Student: The target is hemolysin from Roseomonas, with this sequence: MAGTAAGAAVGMPNPASVFCRDQGGTTQLRKQADGSVIGLCRFPDGRLCEEWSLFRSGACLPPR

The starting binder is a nanobody, numbered sequentially along its chain: QVQLQESGGGLVQPGGSLRLSCAASGSISSINSMGWYRQTPGNQRELVATITSGGFINYADSLKGRFTISRENAENTVYLQMNSLKPEDTAIYYCKYTQVIGGERLLDYWGQGTQVTVSS

The two are predicted to dock like this:
């Protein structure tokens, strides 16, 4: 449970999730109606942003 | 390569204000984030505020309302307006620049830090 940050980064997180954390957010996975899973970046004030959109555009795209 | 130049720190009385500045120069990416962190002796750096090149802003919960982050479009410069300063805001404040490269990689740059001291 208490693995190193480097080990977790190598095995699990993508750069969008790292960027989310760097902005003070927390990655949240959501299963969509079509069965796919998307990564969301959740902020303390309740805002949700698609994490790849935030990473690649710098702008918050709220999930549908 | 990105260079960061911080300024605006100093000594101020409780209740006072300071504005920190951090200018990024060099190979600036179109998608990036700039932000401020602070550190007191014996503790980890804590996030103060961030702003992305797309204008998305986040504040640490405990500091919301007294501090305002803003960004100047033309000069890749981020500001932190610090109002109603308290002795517990005393810390070294670091600018961070995070560069998104090719939509796939991150590269972080840190400033040298600027001391803010709030003391009567």
């Amino acid at each position: 449970m208490a693995g190193t940050a480097a080990g977790a980064a190598v095995g699990m997180p993508n750069p969008a999730s790292v960027f989310c954390r760097d902005q003070g957010g927390t990655t949240q996975l959501r299963k969509q109606a079509d069965g796919s899973v998307i990564g969301l970046c959740r902020f303390p004030d309740g805002r949700l942003c698609e994490e790849w959109s935030l990473f690649r555009s710098g702008a918050c795209l709220p999930p549908r | 390569q990105v260079q960061l130049q911080e300024s605006g720190g100093g000594l101020v009385q409780p209740g006072g204000s300071l504005r920190l500045s951090c200018a990024a120069s060099g190979s600036i990416s179109s998608i990036n984030s700039m932000g401020w962190y602070r550190q007191t002796p014996g503790n980890q750096r804590e996030l103060v505020a961030t702003i992305t090149s797309g204008g998305f802003i986040n504040y640490a919960d405990s500091l919301k309302g007294r501090f305002t982050i803003s960004r100047e479009n033309a000069e890749n410069t981020v500001y932190l307006q610090m109002n109603s300063l308290k002795p517990e805001d005393t810390a070294i404040y670091y600018c961070k620049y995070t560069q998104v490269i090719g939509g796939e990689r991150l590269l972080d740059y840190w400033g040298q830090g600027t001391q803010v001291t709030v003391s009567s």

Tutor: All the structures and changes in binding here are predictions, not measurements.

Student: What does Gly54Ser/Phe56Leu/Asn58Val do to the starting design?

Tutor: It is predicted to be harmless but no help, so the starting design remains the template, the best so far and the base for the next swaps. In CDR2, Phe56 lies against the target's Phe43, Arg47, Cys49, Leu54 and Cys60, while the smaller leucine keeps only Phe43. Val58 gives up a hydrogen bond to the target's Gln23 backbone. Ser54 gains one to the target's Ser57 backbone, which may offset those losses.

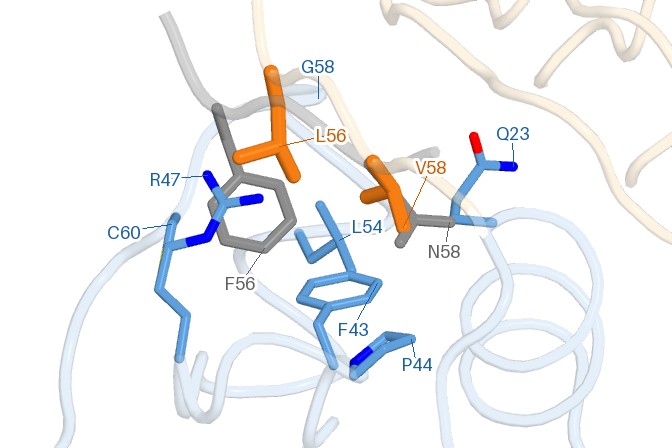
Phe56Leu and Asn58Val near target Gln23, Phe43 and Arg47, with old side chains gray, new ones orange and target residues blue. The close-ups each come from a single predicted structure, whose polar contacts are dashed; the text goes by what most predictions agree on, which may be fewer bonds.

Student: And Ile31Asn/Val100Ile?

Tutor: This candidate is predicted to improve binding and becomes the template. In CDR1, Ile31 rests against the target's Arg56 and Ser57, whereas asparagine's amide hydrogen-bonds to the backbone of target Phe55 and Arg56. In CDR3, Ile100 meets the same target rings as valine, Phe19 and Phe55, with more hydrocarbon. The binder's Thr50 also gains a bond to the target's Gln23 side chain. Either swap could be responsible.

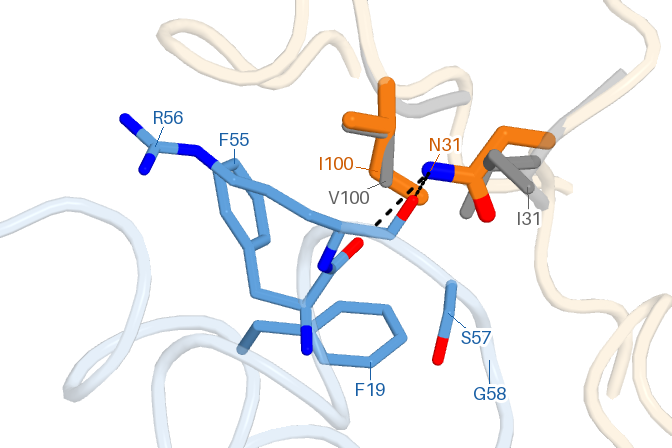
Ile31Asn and Val100Ile beside target Phe19, Phe55 and Arg56.

Student: How does Thr50Ile/Asn58Arg compare with that template?

Tutor: It is far inferior by the score. Thr50 and Asn58 both hydrogen-bond to the target's Gln23. Isoleucine has no hydroxyl and arginine is much longer than asparagine, so those bonds are probably lost, but the candidate cannot be placed reliably on the target.

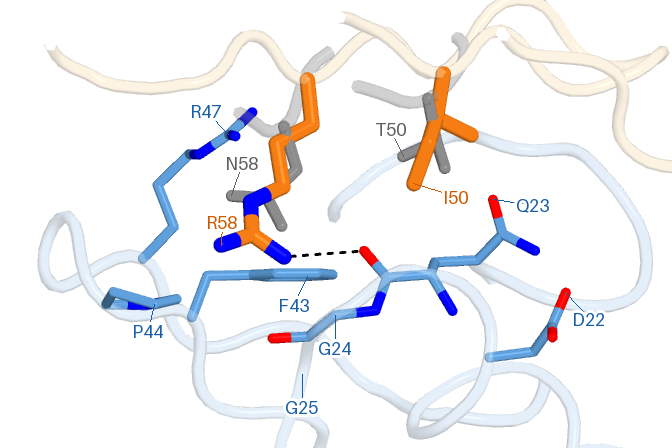
Asn58Arg and Thr50Ile around target Gln23 and Phe43.

Student: What about Ser33Thr/Asn58Thr/Ile100Val?

Tutor: The predicted effect is negative. Thr33 still touches the target's Phe19 but lacks serine's hydrogen bond to target Gln23, while Thr58 preserves asparagine's bond to that residue's backbone. Binder positions 100 and 52 both lose contact with Phe19. A new contact between binder Asp61 and target Pro44 apparently fails to compensate.

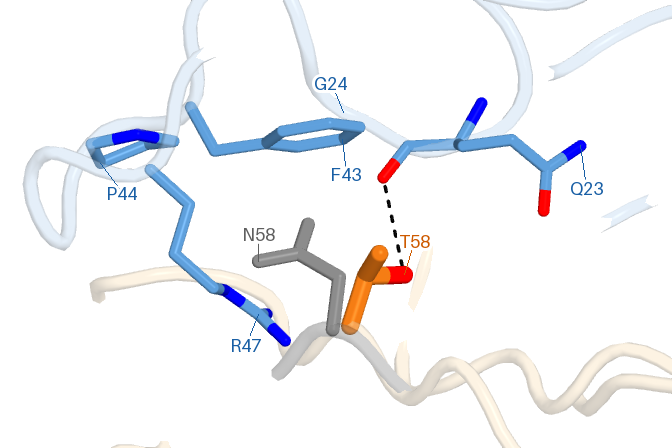
Asn58Thr beside target Gln23, Phe43 and Pro44.

Student: What happens with Ser33Arg/Arg105Phe?

Tutor: It is predicted to destabilize the complex greatly. No dependable binding geometry emerges, but arginine plausibly overfills the space Ser33 occupies by the target's Phe19 and Gln23. The binder's Arg105 only grazes target Phe55, making its replacement the less obvious suspect.

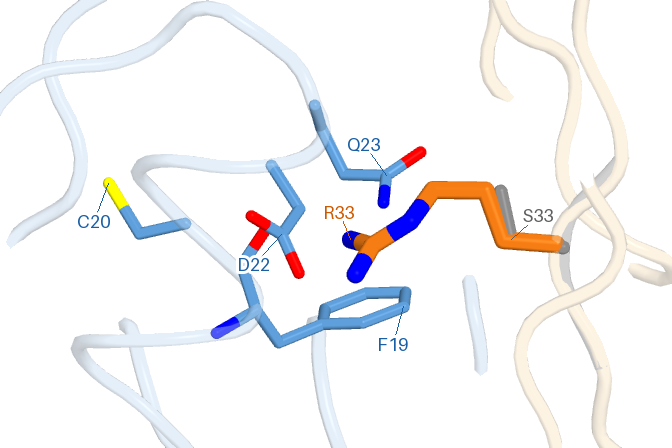
Ser33Arg laid onto the template's pose, near target Phe19 and Gln23.

Student: And Gly54Pro/Thr98Val/Leu106Pro?

Tutor: These swaps are predicted to be very harmful. Val98 and Pro106 keep their predecessors' partners, and Pro54 settles against the target's Gly58 and Ala59. However, binder Thr52 leaves target Phe19, and binder Gly103 loses its backbone hydrogen bond to target Arg56. Proline restricts the backbone, so the loops may be distorted.

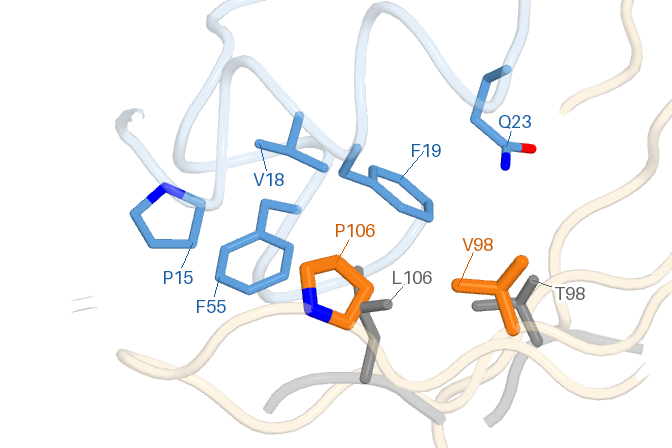
Leu106Pro and Thr98Val facing target Val18, Phe19 and Phe55.

Student: How does Asn31Gly/Gly103Ala fare?

Tutor: It is predicted to impair binding severely. Without its amide, position 31 loses the bonds to the backbone of target Phe55 and Arg56. Ala103 touches Arg56 but no longer hydrogen-bonds to it. Both swaps remove bonds to the same stretch of target, so their costs cannot be separated.

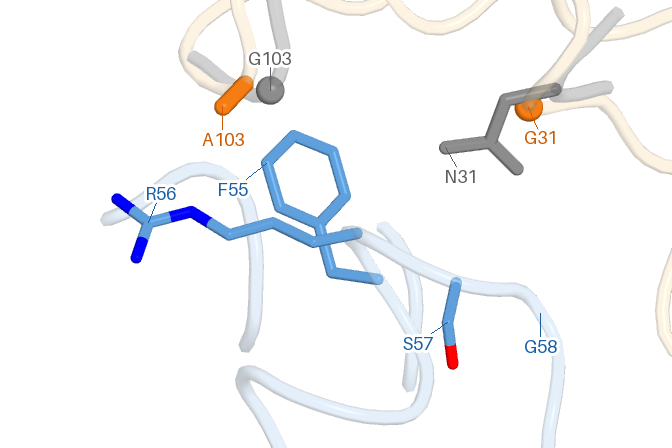
Gly103Ala and Asn31Gly around target Phe55 and Arg56.

Student: What does Thr52Asn/Gly103Ser do?

Tutor: The predicted effect is strongly negative. Asn52 keeps the bond to the target's Gly58 backbone but loses threonine's contact with target Phe19, perhaps for want of a methyl group. Ser103 retains the backbone bond to target Arg56, which even gains a salt bridge with binder Glu104. The contacts do not readily explain so large a drop.

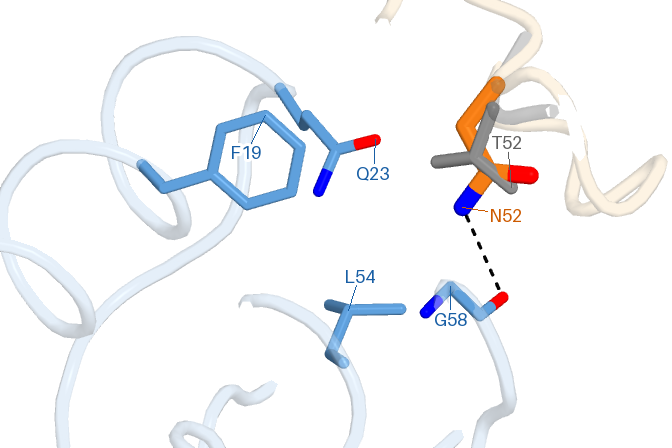
Thr52Asn near target Phe19 and Gly58.

Student: And Thr50Gln/Gly54Leu?

Tutor: By the score it is far inferior, and its placement is uncertain. Glutamine is polar but probably too long to reproduce Thr50's bonds to target Gln23. Leucine also adds bulk where Gly54 just brushes the target's Ser57 and Gly58.

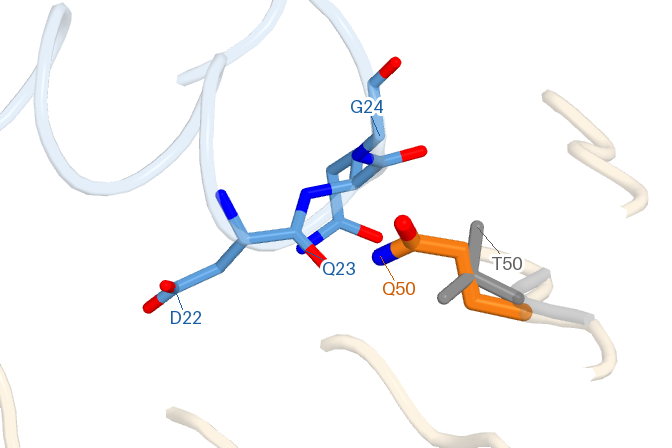
Thr50Gln laid onto the template's pose, beside target Asp22, Gln23 and Gly24.

Student: What about Ser33Gly/Thr50Pro/Gly55Ala?

Tutor: This candidate is predicted to be very harmful. Positions 33 and 50 both lose their hydroxyls, and with them their hydrogen bonds to target Gln23. Gly33 also hardly reaches target Phe19. Ala55, like the glycine before it, only skims target Gly58.

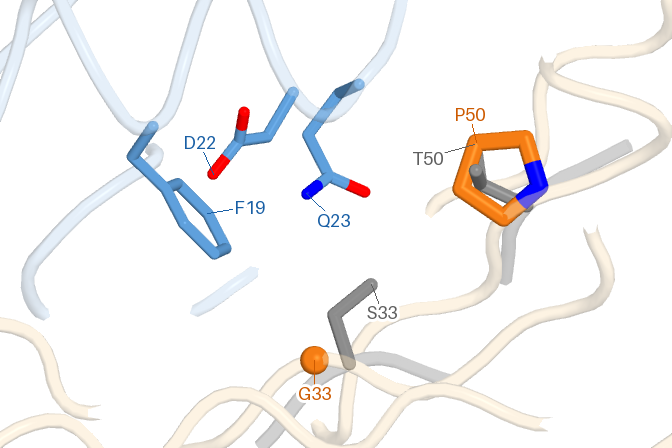
Thr50Pro and Ser33Gly near target Phe19, Asp22 and Gln23.

Student: How about Ser33Gly/Ile57Val?

Tutor: It is predicted to destabilize the complex greatly. Val57 keeps the bond to target Arg47, which comes from the binder's backbone. Gly33 loses the bond to target Gln23 and most of the contact with target Phe19, so it is the likelier cause.

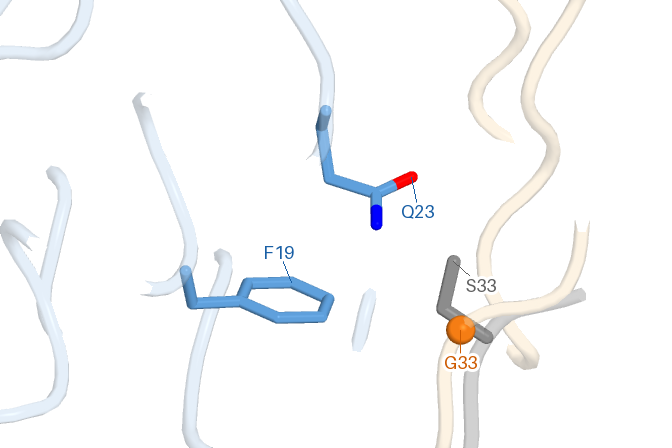
Ser33Gly beside target Phe19 and Gln23.

Student: And Ser33Leu/Gly103Lys?

Tutor: The pair is predicted to impair binding severely. Leu33 touches the target's Phe19, Asp22 and Gln23 but cannot replace serine's hydrogen bond. It may also crowd its neighbors, since binder Thr50 loses its bond to the Gln23 side chain and binder Thr98 leaves Phe19. Lys103 forfeits the backbone bond to target Arg56.

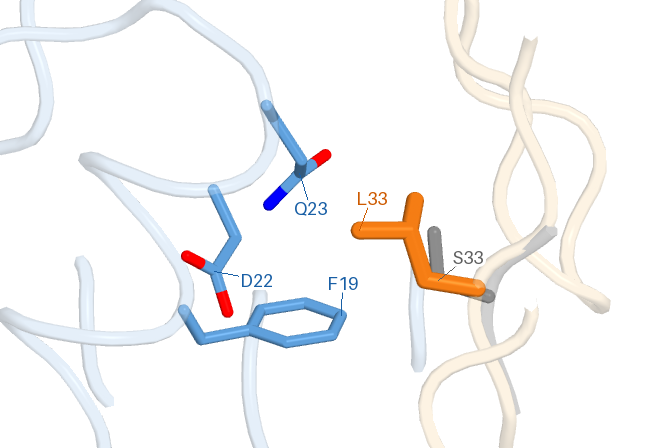
Ser33Leu among target Phe19, Asp22 and Gln23.

Student: What comes of Ser33Ala/Ile100Val/Leu107Ile?

Tutor: It is inferior by the score. Ala33 keeps the contact with target Phe19 but cannot bond to target Gln23. Val100 still meets the target's Phe19 and Phe55, and position 107 has no lasting contact either way. The drop is smaller than in the Gly33 candidates, perhaps because alanine preserves some packing, though the accompanying swaps differ.

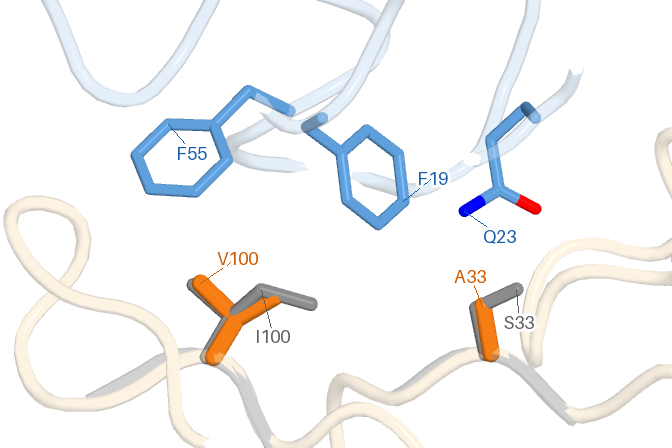
Ile100Val and Ser33Ala near target Phe19, Gln23 and Phe55.

Student: What about Ser33Leu/Phe56Ser/Ile100Arg?

Tutor: The predicted effect is strongly negative, with no trustworthy structure to inspect. Each swap has a plausible cost. Leu33 removes a bonding hydroxyl, Ser56 removes the ring covering the patch around target Phe43, and Arg100 brings a charge to the target's nonpolar Phe19 and Phe55.

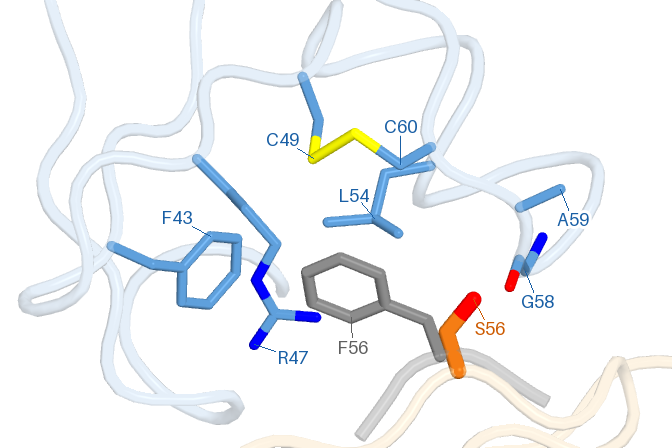
Phe56Ser laid onto the template's pose, near target Phe43, Cys49, Leu54 and Cys60.

Student: And Thr50Leu/Asn58Gln/Thr98Phe?

Tutor: It is predicted to be very harmful, and how it would sit is unclear. All three side chains grow. That could disrupt the bonds from positions 50 and 58 to target Gln23, and crowd target Phe19 where Thr98 rests.

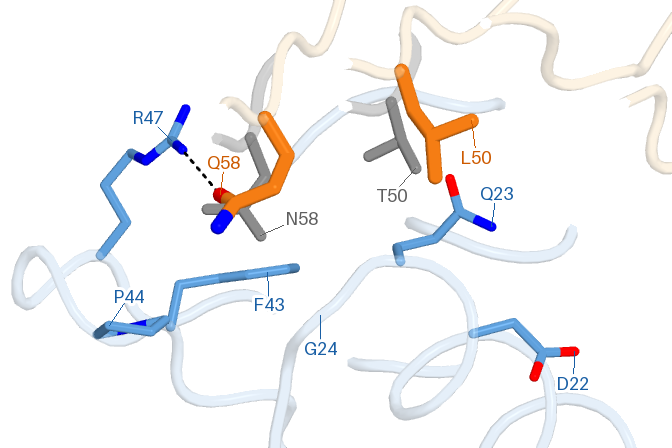
Asn58Gln and Thr50Leu around target Gln23 and Phe43.

Student: How does Gly54Asn/Gly55Ala/Phe56Trp do?

Tutor: It is predicted to impair binding. Asn54 gains a bond to the target's Ser57 backbone, while Ala55 makes no steady contact. Trp56 covers most of phenylalanine's patch but misses target Arg47, and binder Thr52 loses target Phe19. The extra bulk may shift CDR2.

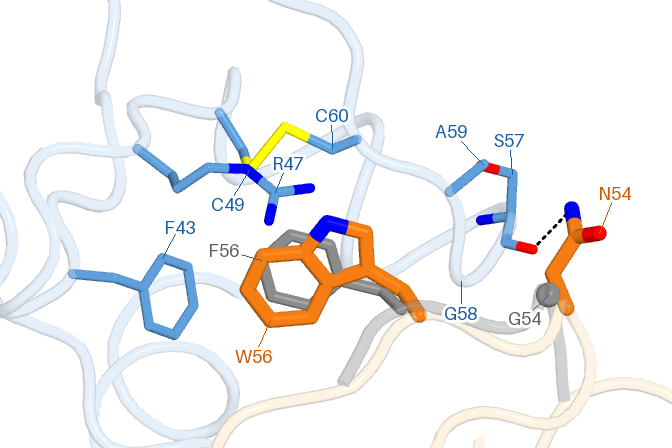
Phe56Trp and Gly54Asn near target Phe43, Arg47 and Ser57.

Student: And Met34Thr/Thr98Ile/Leu106Ile?

Tutor: This candidate is predicted to stabilize the complex and becomes the template. Ile98 keeps threonine's contact with target Phe19 and adds target Asp22. Ile106 retains the target's Val18, Phe19 and Phe55 and also reaches its Pro15. Binder Asp108 no longer sits near the like-charged Asp22, although binder Thr50 loses its bond to the target's Gln23 side chain. Broader packing and less repulsion may explain the gain, but an indirect effect of Thr34, which like methionine stays off the target, cannot be excluded.

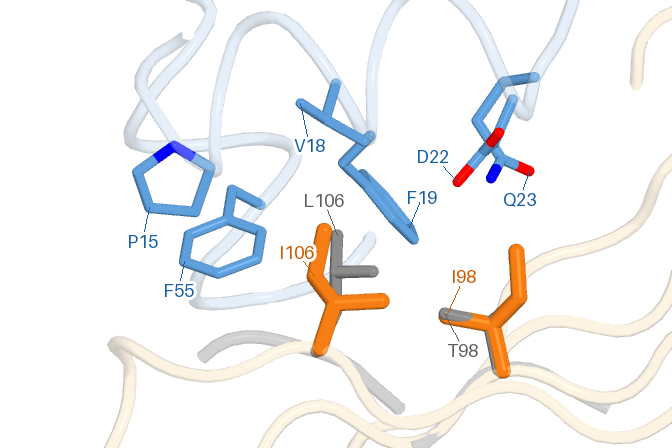
Leu106Ile and Thr98Ile facing target Pro15, Val18, Phe19 and Asp22.

Student: Which design is best overall?

Tutor: The one carrying Ile31Asn/Met34Thr/Thr98Ile/Val100Ile/Leu106Ile. It is superior to the start by the score, with moderate confidence in its predicted interface. Its sequence is: QVQLQESGGGLVQPGGSLRLSCAASGSISSNNSTGWYRQTPGNQRELVATITSGGFINYADSLKGRFTISRENAENTVYLQMNSLKPEDTAIYYCKYIQIIGGERILDYWGQGTQVTVSS

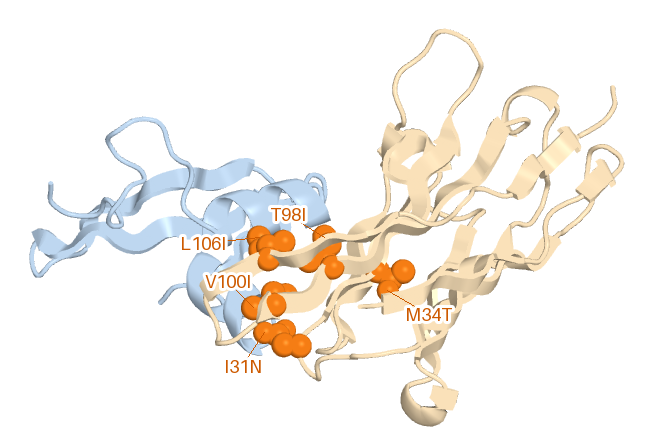
The final complex, with the target pale blue, the binder pale orange and side chains that differ from the start as orange spheres.

Student: So what does this target want from a binder?

Tutor: The predictions favor branched nonpolar side chains over the target's Pro15, Val18, Phe19 and Phe55, supplied here by isoleucines at binder positions 98, 100 and 106. Around target Gln23 they favor compact hydrogen-bonding residues: the binder's Ser33, Thr50 and Asn58. Binder Asn31 and Thr52 bond to the target's backbone, and binder Phe56 covers the patch around target Phe43. The binder's Tyr37 and Lys96, never varied, hold target Asp22 through a hydrogen bond and a salt bridge.

Because the swaps come in groups, individual preferences remain inferences. Still, the predictions argue against replacing Ser33 or Thr50, adding a side chain at Gly103, or putting prolines or long charged residues at the contact positions tried. They favor extending the nonpolar packing while keeping the small polar residues around target Gln23 in place.